Researcher: What stands out at this site is a helix aspartate with two cationic side chains and a tyrosine from the antibody's heavy chain around it. The target is a DNA topoisomerase from Trichococcus, perhaps just one domain of it; topoisomerases change how DNA is wound. The binder is an antibody Fv, numbered sequentially along each chain.

Target: MSDTFFQEKTREQVLEWLRVKYDKGFRYVVRDCVNDTWLVIYSMKPKRYMDDGCWGYRERDFDNIESMPAEIIRNSDMHEISWNNRSPTDLEKLLKIGVK

Starting VH and VL: VH: QVQLQQSGAELVRAGSSVKMSCKASGYTFTDYIFNWVKQRPGQGLEWIGYIIAYNGKTSYNEKFKGKTTLTVDRSSSTAYMQLRSLTSEDAAVYFCARQKYYNRPIPLARMDSWGQGTTLTVSS VL: DIQMTQTTSSLSASLGDRVTISCRASQDIATVLNWYQQKPDGTVKLLIYYAKNLQSGVPSRFSGSGSGTDYSLTISNLEHEDIATYFCQQTLKLPFTFGGGTKLEIK

Computed backbone of the complex, before any changes:
């Protein structure tokens, strides 16, 4: 991890990072309840584990979770990405990919 | 009910090896990572490493690489730690502690259940 | 490695007191910090995870706070069963590291 990994990122920095990660196959972004200072991105749709206060992949709910990468970025103030959202935020919609 | 039952106290000669166990019950074993923690008398806690129960993959504190080997037996829901080439520095209480496993960049590493500890004494 | 410092190694208080135990990290750990209680018999129990979340079954008189490098555990209305040593732990980066502990005693 780079020395800047732990620094709070601005909305603009997060959106720039998300565009790069979308091109690498990431499709969803979430925020956990139990650790709300980070955004987590996934290539496939994660599940919300209400008892644990987090999103993710667990092996009994998914096949091959070790091949399903996830990444994290520090950001506390993009509140539209929230634990209270019933579904993960779709990166295509957030980044307005394909919208004219 | 969740239990982590550790093997009994050990008295072992310097230079030899010891293998201690941590038997899990009351939950789905393969949902968890097992951490091992060292506590020497009058000192704090030191993280040794963990093992992922699902696939047997390990992560070690650099200080303990070469000293320790972590394994699991999924059929008996038991985690093991072997310590080799024992010295007086290895005399301590050793804890196993579980954490729930998710495939995440930052683990949800809250050690929510701890074994009772295994006391290791090393004789010369 | 991230160093965790609990500068107070021993603390004396009276029943019913409000007690605060401090923990400092050598770098920003973004609230990725847990608190554990070790009773005199050696048993260890998770109290607080990710700085402020109360573990199931832990009395509500325990609370955690902090951000960046500075964190604290508060016991409001100290009871006799709270005699223990309290450890903070960061789990942001490997190796996971613990503070040196704060031993709480009753006057």
């Amino acid at each position: 991890m780079s020395d800047t990994f732990f620094q709070e990122k601005t909305r603009e920095q997060v959106l720039e990072w998300l565009r790069v990660k979308y091109d690498k196959g990431f499709r969803y972004v979430v925020r956990d309840c139990v650790n709300d200072t980070w955004l987590v991105i996934y290539s496939m749709k994660p599940k919300r584990y209400m008892d644990d206060g987090c999103w993710g992949y667990r092996e009994r709910d998914f096949d091959n979770i070790e091949s399903m990468p996830a990444e994290i970025i520090r950001n506390s103030d993009m509140h539209e990405i929230s634990w209270n959202n019933r579904s993960p935020t779709d990166l295509e919609k957030l980044l307005k990919i394909g919208v004219k | 009910q969740v239990q982590l039952q550790q093997s009994g106290a050990e008295l072992v000669r310097a230079g030899s090896s010891v293998k201690m166990s941590c038997k899990a019950s009351g939950y789905t074993f393969t949902d968890y990572i097992f951490n091992w923690v060292k506590q020497r008398p009058g000192q704090g806690l030191e993280w040794i490493g963990y093992i992922i129960a699902y696939n047997g993959k390990t992560s070690y504190n650099e200080k303990f690489k070469g000293k320790t080997t972590l394994t699991v037996d999924r059929s008996s829901s038991t985690a093991y730690m072997q310590l080799r080439s024992l010295t007086s520095e290895d005399a301590a209480v050793y804890f196993c502690a579980r954490q729930k496993y998710y495939n995440r960049p930052i683990p949800l590493a809250r050690m929510d259940s701890w074994g009772q500890g295994t006391t290791l004494t090393v004789s010369s | 490695d991230i160093q965790m410092t609990q500068t107070t190694s021993s603390l004396s208080a009276s029943l019913g007191d409000r007690v605060t135990i401090s923990c400092r990290a050598s770098q920003d750990i973004a609230t990725v910090l847990n608190w554990y209680q070790q009773k005199p018999d050696g048993t260890v129990k998770l109290l607080i995870y990710y700085a402020k979340n109360l573990q199931s079954g832990v009395p509500s008189r325990f609370s955690g706070s902090g951000s960046g490098t500075d964190y604290s555990l508060t016991i409001s209305n100290l009871e006799h069963e709270d005699i223990a040593t309290y450890f903070c732990q960061q789990t942001l980066k490997l190796p996971f590291t613990f503070g040196g502990g704060t031993k709480l005693e009753i006057k």

What holds them together?

Modeller: Everything said here about structure or binding is inferred by computation, not observed. The aspartate is the target's D52. VH K100 and R110 form salt bridges with it, and VH Y102 packs on it and hydrogen-bonds to it. All three sit in CDR-H3, the loop that does most of the work. In CDR-H1, VH D31 pairs with the target's R58 and R60. VL covers the other side: L92 and K93 in CDR-L3 pack on the target's F6, D28 in CDR-L1 pairs with R74, and Y50 and N53 in CDR-L2 sit by V34.

Researcher: Start with VH P105->S in CDR-H3 and VL N53->R in CDR-L2. P105 packs on the target's A70 and E71, while N53's side chain hydrogen-bonds to V34's backbone.

Modeller: The pair scores far below the starting design, which stays the best design so far. The new contacts can't be modelled with confidence, so the cause is unclear. Serine is smaller and more polar than proline, which may suit A70 less, but either swap could be at fault.

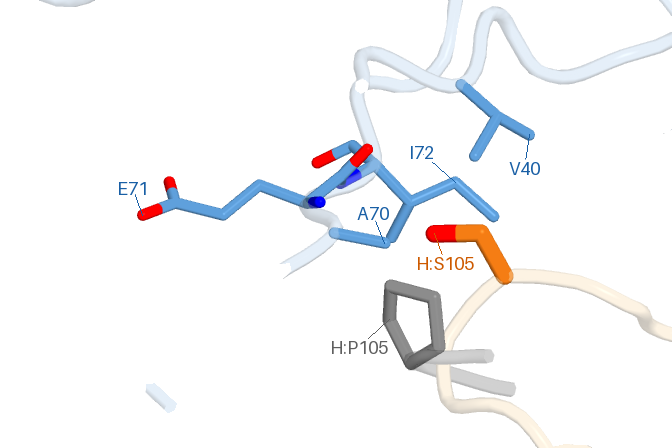
VH P105->S laid onto the earlier pose, near the target's V40, A70, E71 and I72 (old side chain gray, new one orange, target blue). Only one of the repeated predictions is pictured each time, with dashes for its possible hydrogen bonds; the description keeps to bonds found in a majority of the models.

Researcher: Next, VH T30->I in CDR-H1, which has no steady contact, with VL L92->D, where leucine packs on F6.

Modeller: Predicted binding is much weaker, and neither swap is kept. Again the new pose is too uncertain to read. A likely reason is that a charged aspartate is a poor neighbor for F6's aromatic ring, though the step doesn't separate the two swaps.

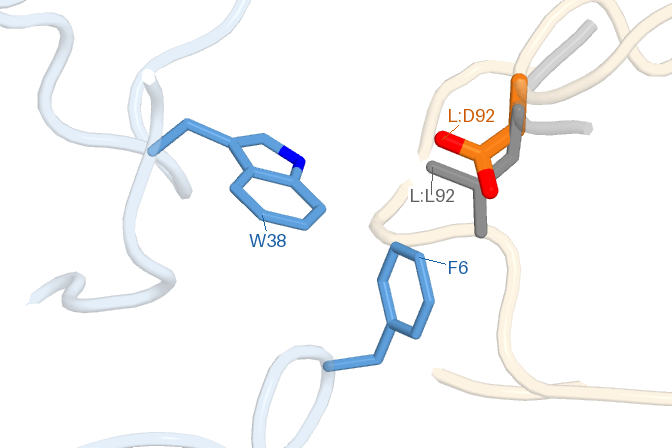
VL L92->D beside the target's F6 and W38.

Researcher: Now three VH swaps: D31->S, Y54->N in CDR-H2, where the tyrosine packs on the target's E59, and L108->I in CDR-H3, where the leucine packs on C54.

Modeller: The predicted effect is close to neutral, so the best design so far is unchanged. S31 loses both salt bridges and only grazes F62, N54 touches nothing steadily, and I108 packs on I72 instead of C54. VL L92 gains W38, and K100 no longer crowds the like-charged R58. Perhaps these gains and losses offset each other.

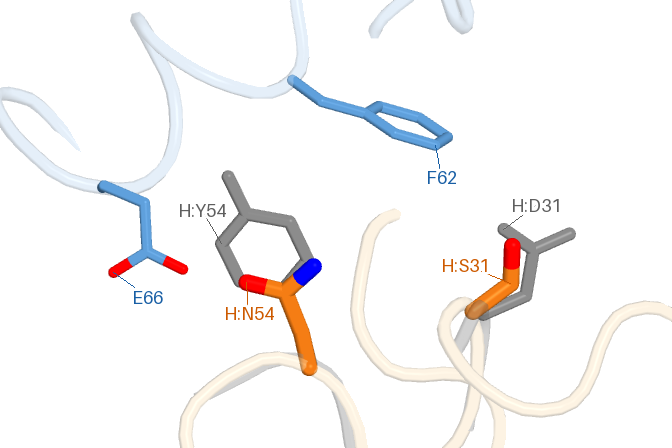
VH D31->S and Y54->N near the target's F62 and E66, with the old binder laid onto the new pose.

Researcher: What about VH Y102->F and I106->L in CDR-H3, with VL Y50->I in CDR-L2?

Modeller: This one is computed to be neither favorable nor unfavorable, and the starting design still leads. F102 loses the hydrogen bond to D52 and the contact with C54, but still packs on Y49 and D52. L106 gives up I72, while I50 keeps V34 and N35. D31's salt bridges disappear too. F102 keeps its aromatic ring, which may be why the loss is bearable.

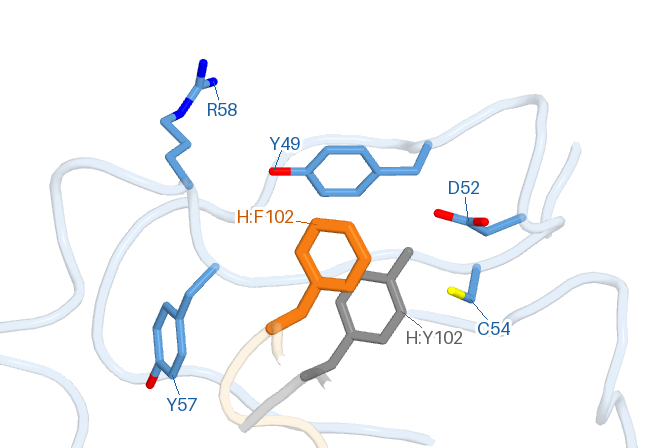
VH Y102->F near the target's Y49, D52, C54, Y57 and R58.

Researcher: Then VH N55->S in CDR-H2, which has no steady contact, VL A30->S in CDR-L1, and VL K93->Q. A30's backbone hydrogen-bonds to T37, and its side chain packs on W38 and R74.

Modeller: It performs about level in silico, and nothing is carried forward. S30's backbone bonds to N35 instead, and the residue packs on T37 and W38. Q93 leaves F6 and just brushes M1. VL T31 gains a hydrogen bond to N35. Serine is nearly as small as alanine, so that swap may disturb little.

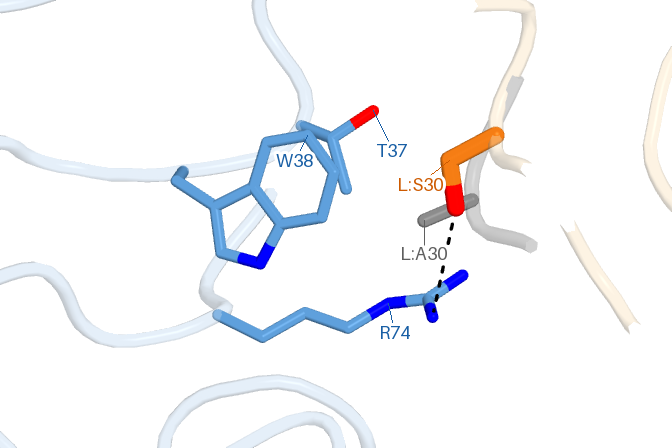
VL A30->S beside the target's T37, W38 and R74.

Researcher: Next come VH D31->I and K100->R, which touch the salt bridges to R58 and R60 and the one to D52.

Modeller: The pair outperforms the starting design in silico, and both swaps are carried forward. I31 packs on E59 and F62, while R100 lightly touches Y49 and F62. VH Y54 and Y101 now reach F62 as well, and Y101 also packs on I65. R104 loses its salt bridge with D32, so the gain comes despite fewer charge pairs. Isoleucine's greasy side chain plausibly suits F62, but the step can't divide the credit.

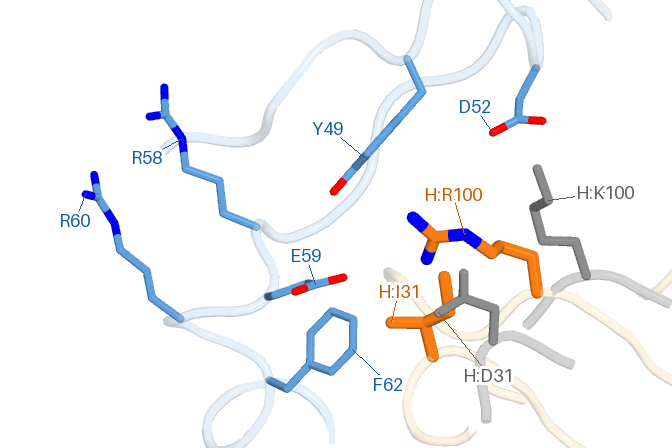
VH D31->I and K100->R near the target's Y49, D52, R58, E59, R60 and F62.

Researcher: From there, try VH I31->D, VH N103->A and VL K93->Q. N103's side chain now bonds to Y42 and to W55's backbone, and K93 pairs with the target's D3.

Modeller: Predicted binding is weaker, so I31, N103 and K93 stay. D31 barely meets R60, Q93 holds nothing steady, and A103 packs on Y57 and I65 while pairing backbone to backbone with Y57. The pose shifts, and Y54 and Y101 both leave F62. Charged aspartate can't replace isoleucine's greasy contact with F62, which may be part of the cost.

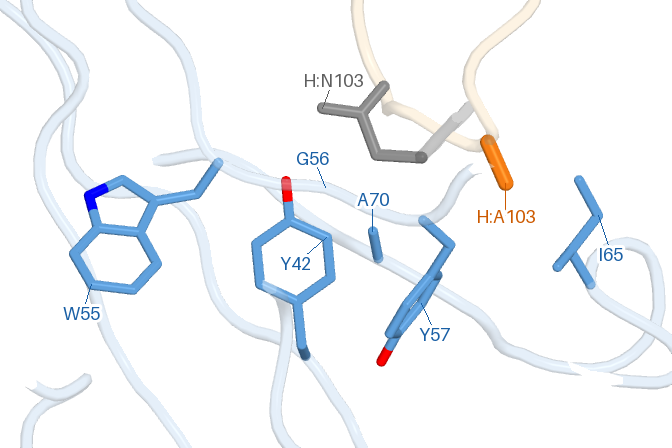
VH N103->A near the target's Y42, W55, G56, Y57, I65 and A70.

Researcher: And VH Y54->N, VH Y102->P and VL T31->V? Y54 now packs on F62 and bonds to D63, Y102 covers Y49, D52, C54, G56 and F62, and T31 only grazes N35 and T37.

Modeller: This trio is computed to be strongly unfavorable, and none of it is kept. N54 hardly touches D63. P102 keeps only F62 and loses its backbone pairing with Y57. V31 behaves like T31. The pose moves, and Y101 loses F62 and I65. Proline lacks tyrosine's broad aromatic ring, a plausible reason, though Y54->N may contribute.

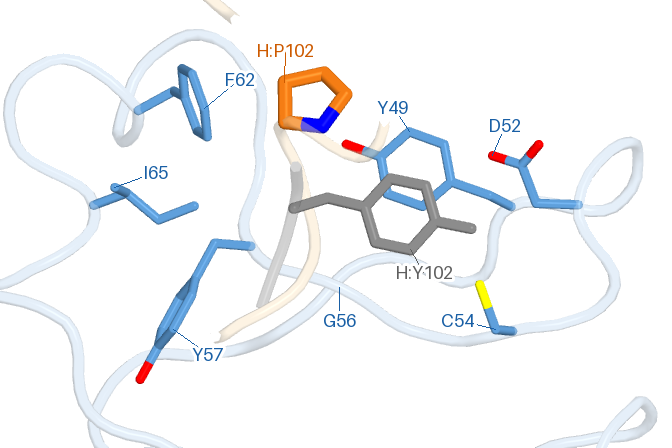
VH Y102->P near the target's Y49, D52, C54, G56, Y57, F62 and I65.

Researcher: Now VH F29->S in CDR-H1, which has no steady contact, with VL T31->I.

Modeller: It scores below the best design so far, which stands. Oddly, both new residues gain contacts: S29 hydrogen-bonds to E59, and I31 in VL packs on N35. Elsewhere Y101 loses I65, and Y102 loses G56 and its backbone pairing with Y57. The contacts don't clearly explain the drop.

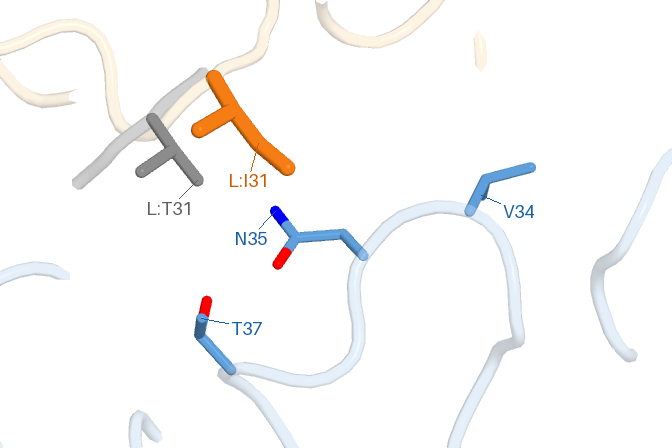
VL T31->I beside the target's V34, N35 and T37.

Researcher: Two VL swaps next: Y50->F, from a tyrosine packed on V34 and N35, and L92->E, from a leucine packed on F6 and W38.

Modeller: The predicted effect is negative, and both originals remain. F50 and E92 each make only faint contact, E92 with M1 and F6. As with aspartate earlier, a charged side chain probably fits poorly against F6 and W38, but Y50->F may share the blame.

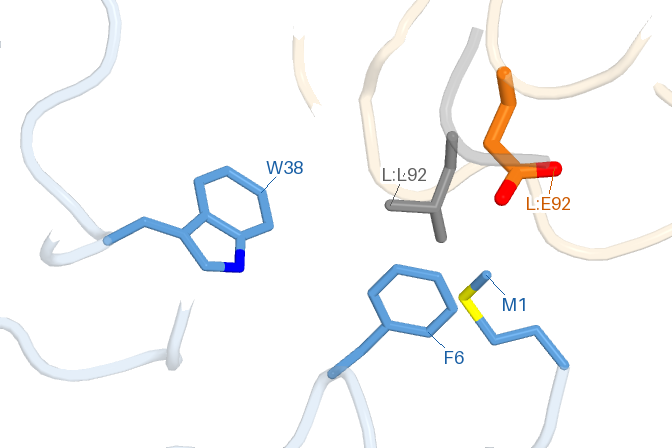
VL L92->E near the target's M1, F6 and W38.

Researcher: What if VH R104->H, where arginine packs on A70 and I72, is joined to VL T31->I?

Modeller: Predicted binding is practically unchanged, so neither swap is adopted. H104 barely touches P69 and A70, while VL I31 packs on N35. The lost contact at one end may be balanced by the gain at the other.

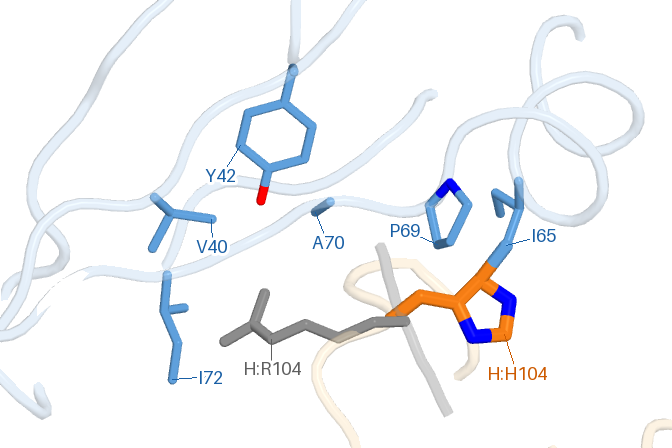
VH R104->H near the target's V40, Y42, I65, P69, A70 and I72.

Researcher: Then VH Y101->N and N103->G. Y101 packs on F62 and I65 and bonds to E66; N103 still holds Y42 and W55's backbone.

Modeller: Together they score above the best design so far and become part of it. N101 keeps F62 but drops I65 and E66. G103 gives up the side-chain bonds and pairs backbone to backbone with A70. Having no side chain, glycine may let the loop sit close there, but the two swaps aren't separated.

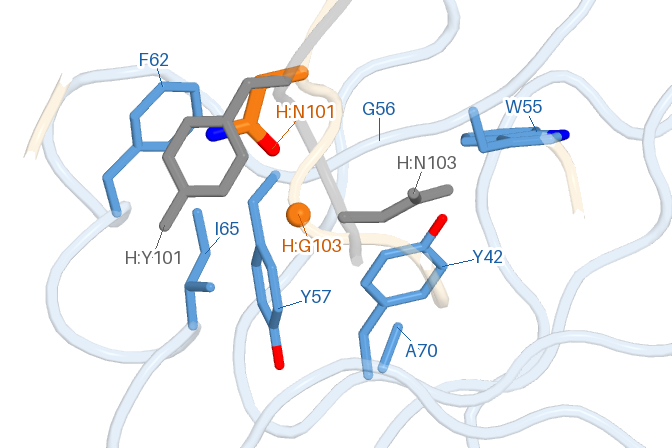
VH Y101->N and N103->G near the target's Y42, W55, G56, Y57, F62, I65 and A70.

Researcher: On that design, take VH R104->H, VL K93->M and VL F96->V. R104 now pairs with D32, K93 packs on F6, and F96 has no steady contact.

Modeller: The trio is computed to be favorable, and all three swaps are carried forward. H104 packs on A70 instead of pairing with D32. M93 stays on F6, V96 remains out of contact, and VL L92 adds F5. R100 loses a salt bridge with D52. Uncharged methionine may suit F6 better than lysine, though no single swap can claim the gain.

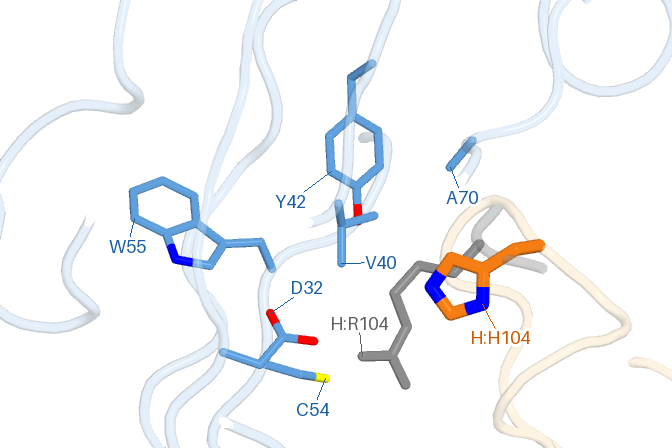
VH R104->H near the target's D32, V40, Y42, C54, W55 and A70.

Researcher: How do VH N55->S, VL T31->I and VL M93->Q fare? N55 grazes E66, and M93 packs on F6.

Modeller: In silico it neither outperforms nor underperforms, so the best design so far holds. S55 hydrogen-bonds to E66, and I31 in VL packs on N35 and T37. Q93 only skims F6, perhaps because its side chain is more polar than methionine's. The gains may offset that loss.

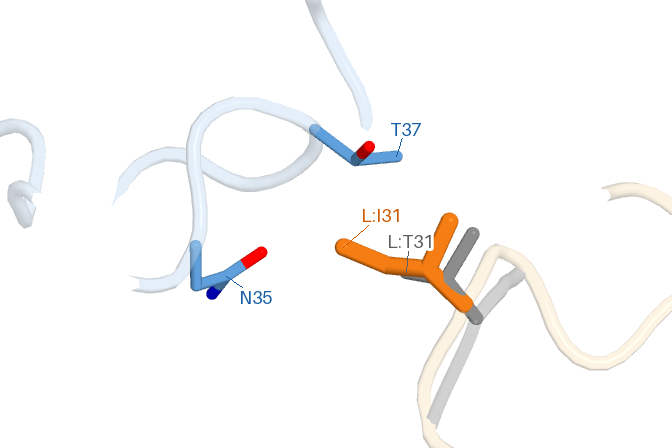
VL T31->I beside the target's N35 and T37.

Researcher: Now VH G103->T, at the glycine paired with A70's backbone, along with VL T31->I.

Modeller: The predicted effect is strongly negative, and G103 stays. T103 packs on Y57 and I65, but the backbone pairing with A70 is gone, and H104 leaves A70 too. VL T31->I was neutral in two earlier combinations, so suspicion falls on position 103, where any side chain may take up room the loop needs.

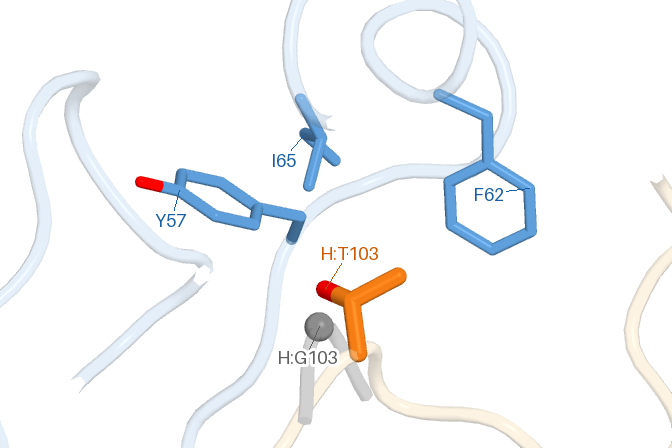
VH G103->T near the target's Y57, F62 and I65.

Researcher: And VH G103->R with VH K57->R in CDR-H2, where the lysine packs on E66?

Modeller: It falls far below the best design so far, which is kept. Yet both arginines form salt bridges with E66, and R103 also packs on Y57, F62 and I65. Against that, the A70 backbone pairing is lost, as is R110's bond to D52's backbone. Arginine's bulk at 103 may cost more than its new contacts return.

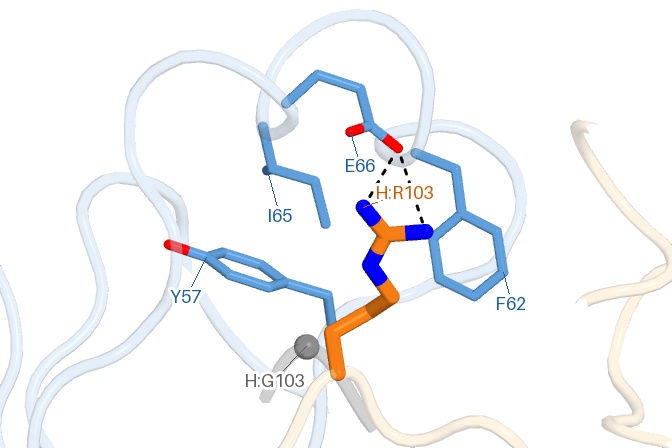
VH G103->R near the target's Y57, F62, I65 and E66.

Researcher: Next, VH G103->D with VL A30->S. A30's backbone now bonds to W38, and it packs on W38 and R74.

Modeller: Predicted binding is much weaker, and both swaps are dropped. The pose is a different one: D103 scarcely touches Y57 and A70, and S30 moves to F6. A30->S was neutral in its earlier combination, which again points, without proof, to the side chain at 103.

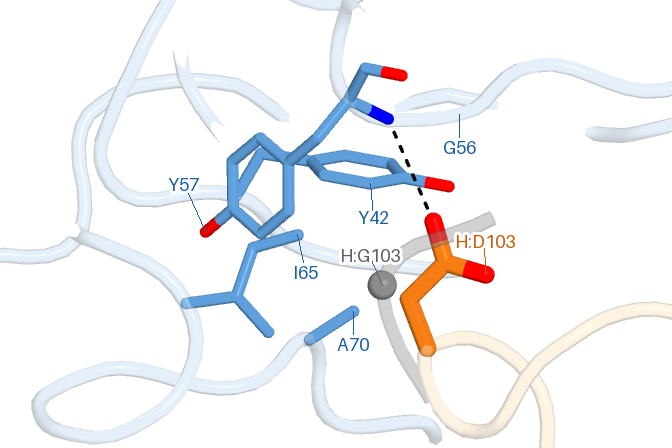
VH G103->D near the target's Y42, G56, Y57, I65 and A70.

Researcher: Then VH I31->K, at the isoleucine on E59 and F62, and VL D28->F, at the salt bridge to R74.

Modeller: This pair heavily underperforms in silico, and neither swap is kept. K31 gains a salt bridge with E59 but loses F62. F28 packs on R74, yet being uncharged it can't form the salt bridge. Either loss could matter.

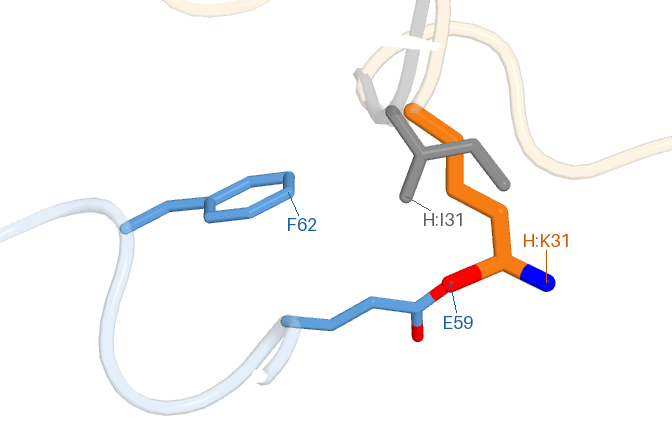
VH I31->K beside the target's E59 and F62.

Researcher: So which design comes out on top?

Modeller: The one carrying VH D31->I, K100->R, Y101->N, N103->G and R104->H, plus VL K93->M and F96->V. It is predicted to bind far better than the start.

Final VH and VL: VH: QVQLQQSGAELVRAGSSVKMSCKASGYTFTIYIFNWVKQRPGQGLEWIGYIIAYNGKTSYNEKFKGKTTLTVDRSSSTAYMQLRSLTSEDAAVYFCARQRNYGHPIPLARMDSWGQGTTLTVSS VL: DIQMTQTTSSLSASLGDRVTISCRASQDIATVLNWYQQKPDGTVKLLIYYAKNLQSGVPSRFSGSGSGTDYSLTISNLEHEDIATYFCQQTLMLPVTFGGGTKLEIK

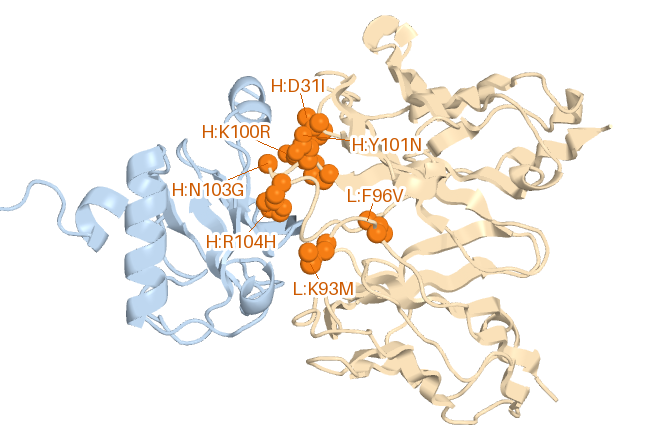
The whole final complex, target pale blue and binder pale orange, with the side chains that differ from the start as orange spheres.

Researcher: What does this target want from a binder?

Modeller: The predictions favor these choices:

At VH 103, glycine, paired with A70's backbone. Threonine, arginine and aspartate all came out far worse, even when they added contacts. This is the clearest lesson, though each had a partner swap.

At VH 31, a greasy side chain on F62. Isoleucine arrived with a gain, while aspartate and lysine in its place came with losses, always in company.

At VH 102, an aromatic ring over Y49 and D52. Phenylalanine was tolerated; proline came with a large loss.

At VL 92, a greasy side chain against F5, F6 and W38. Avoid acids there: both were in losing combinations.

At VL 28, an acid to pair with R74 looks sensible, on the evidence of one mixed step.

VH 104 and VL 31 and 93 look more forgiving. Above all, the predictions advise against counting contacts: a new salt bridge doesn't make up for a disturbed loop or a lost greasy contact.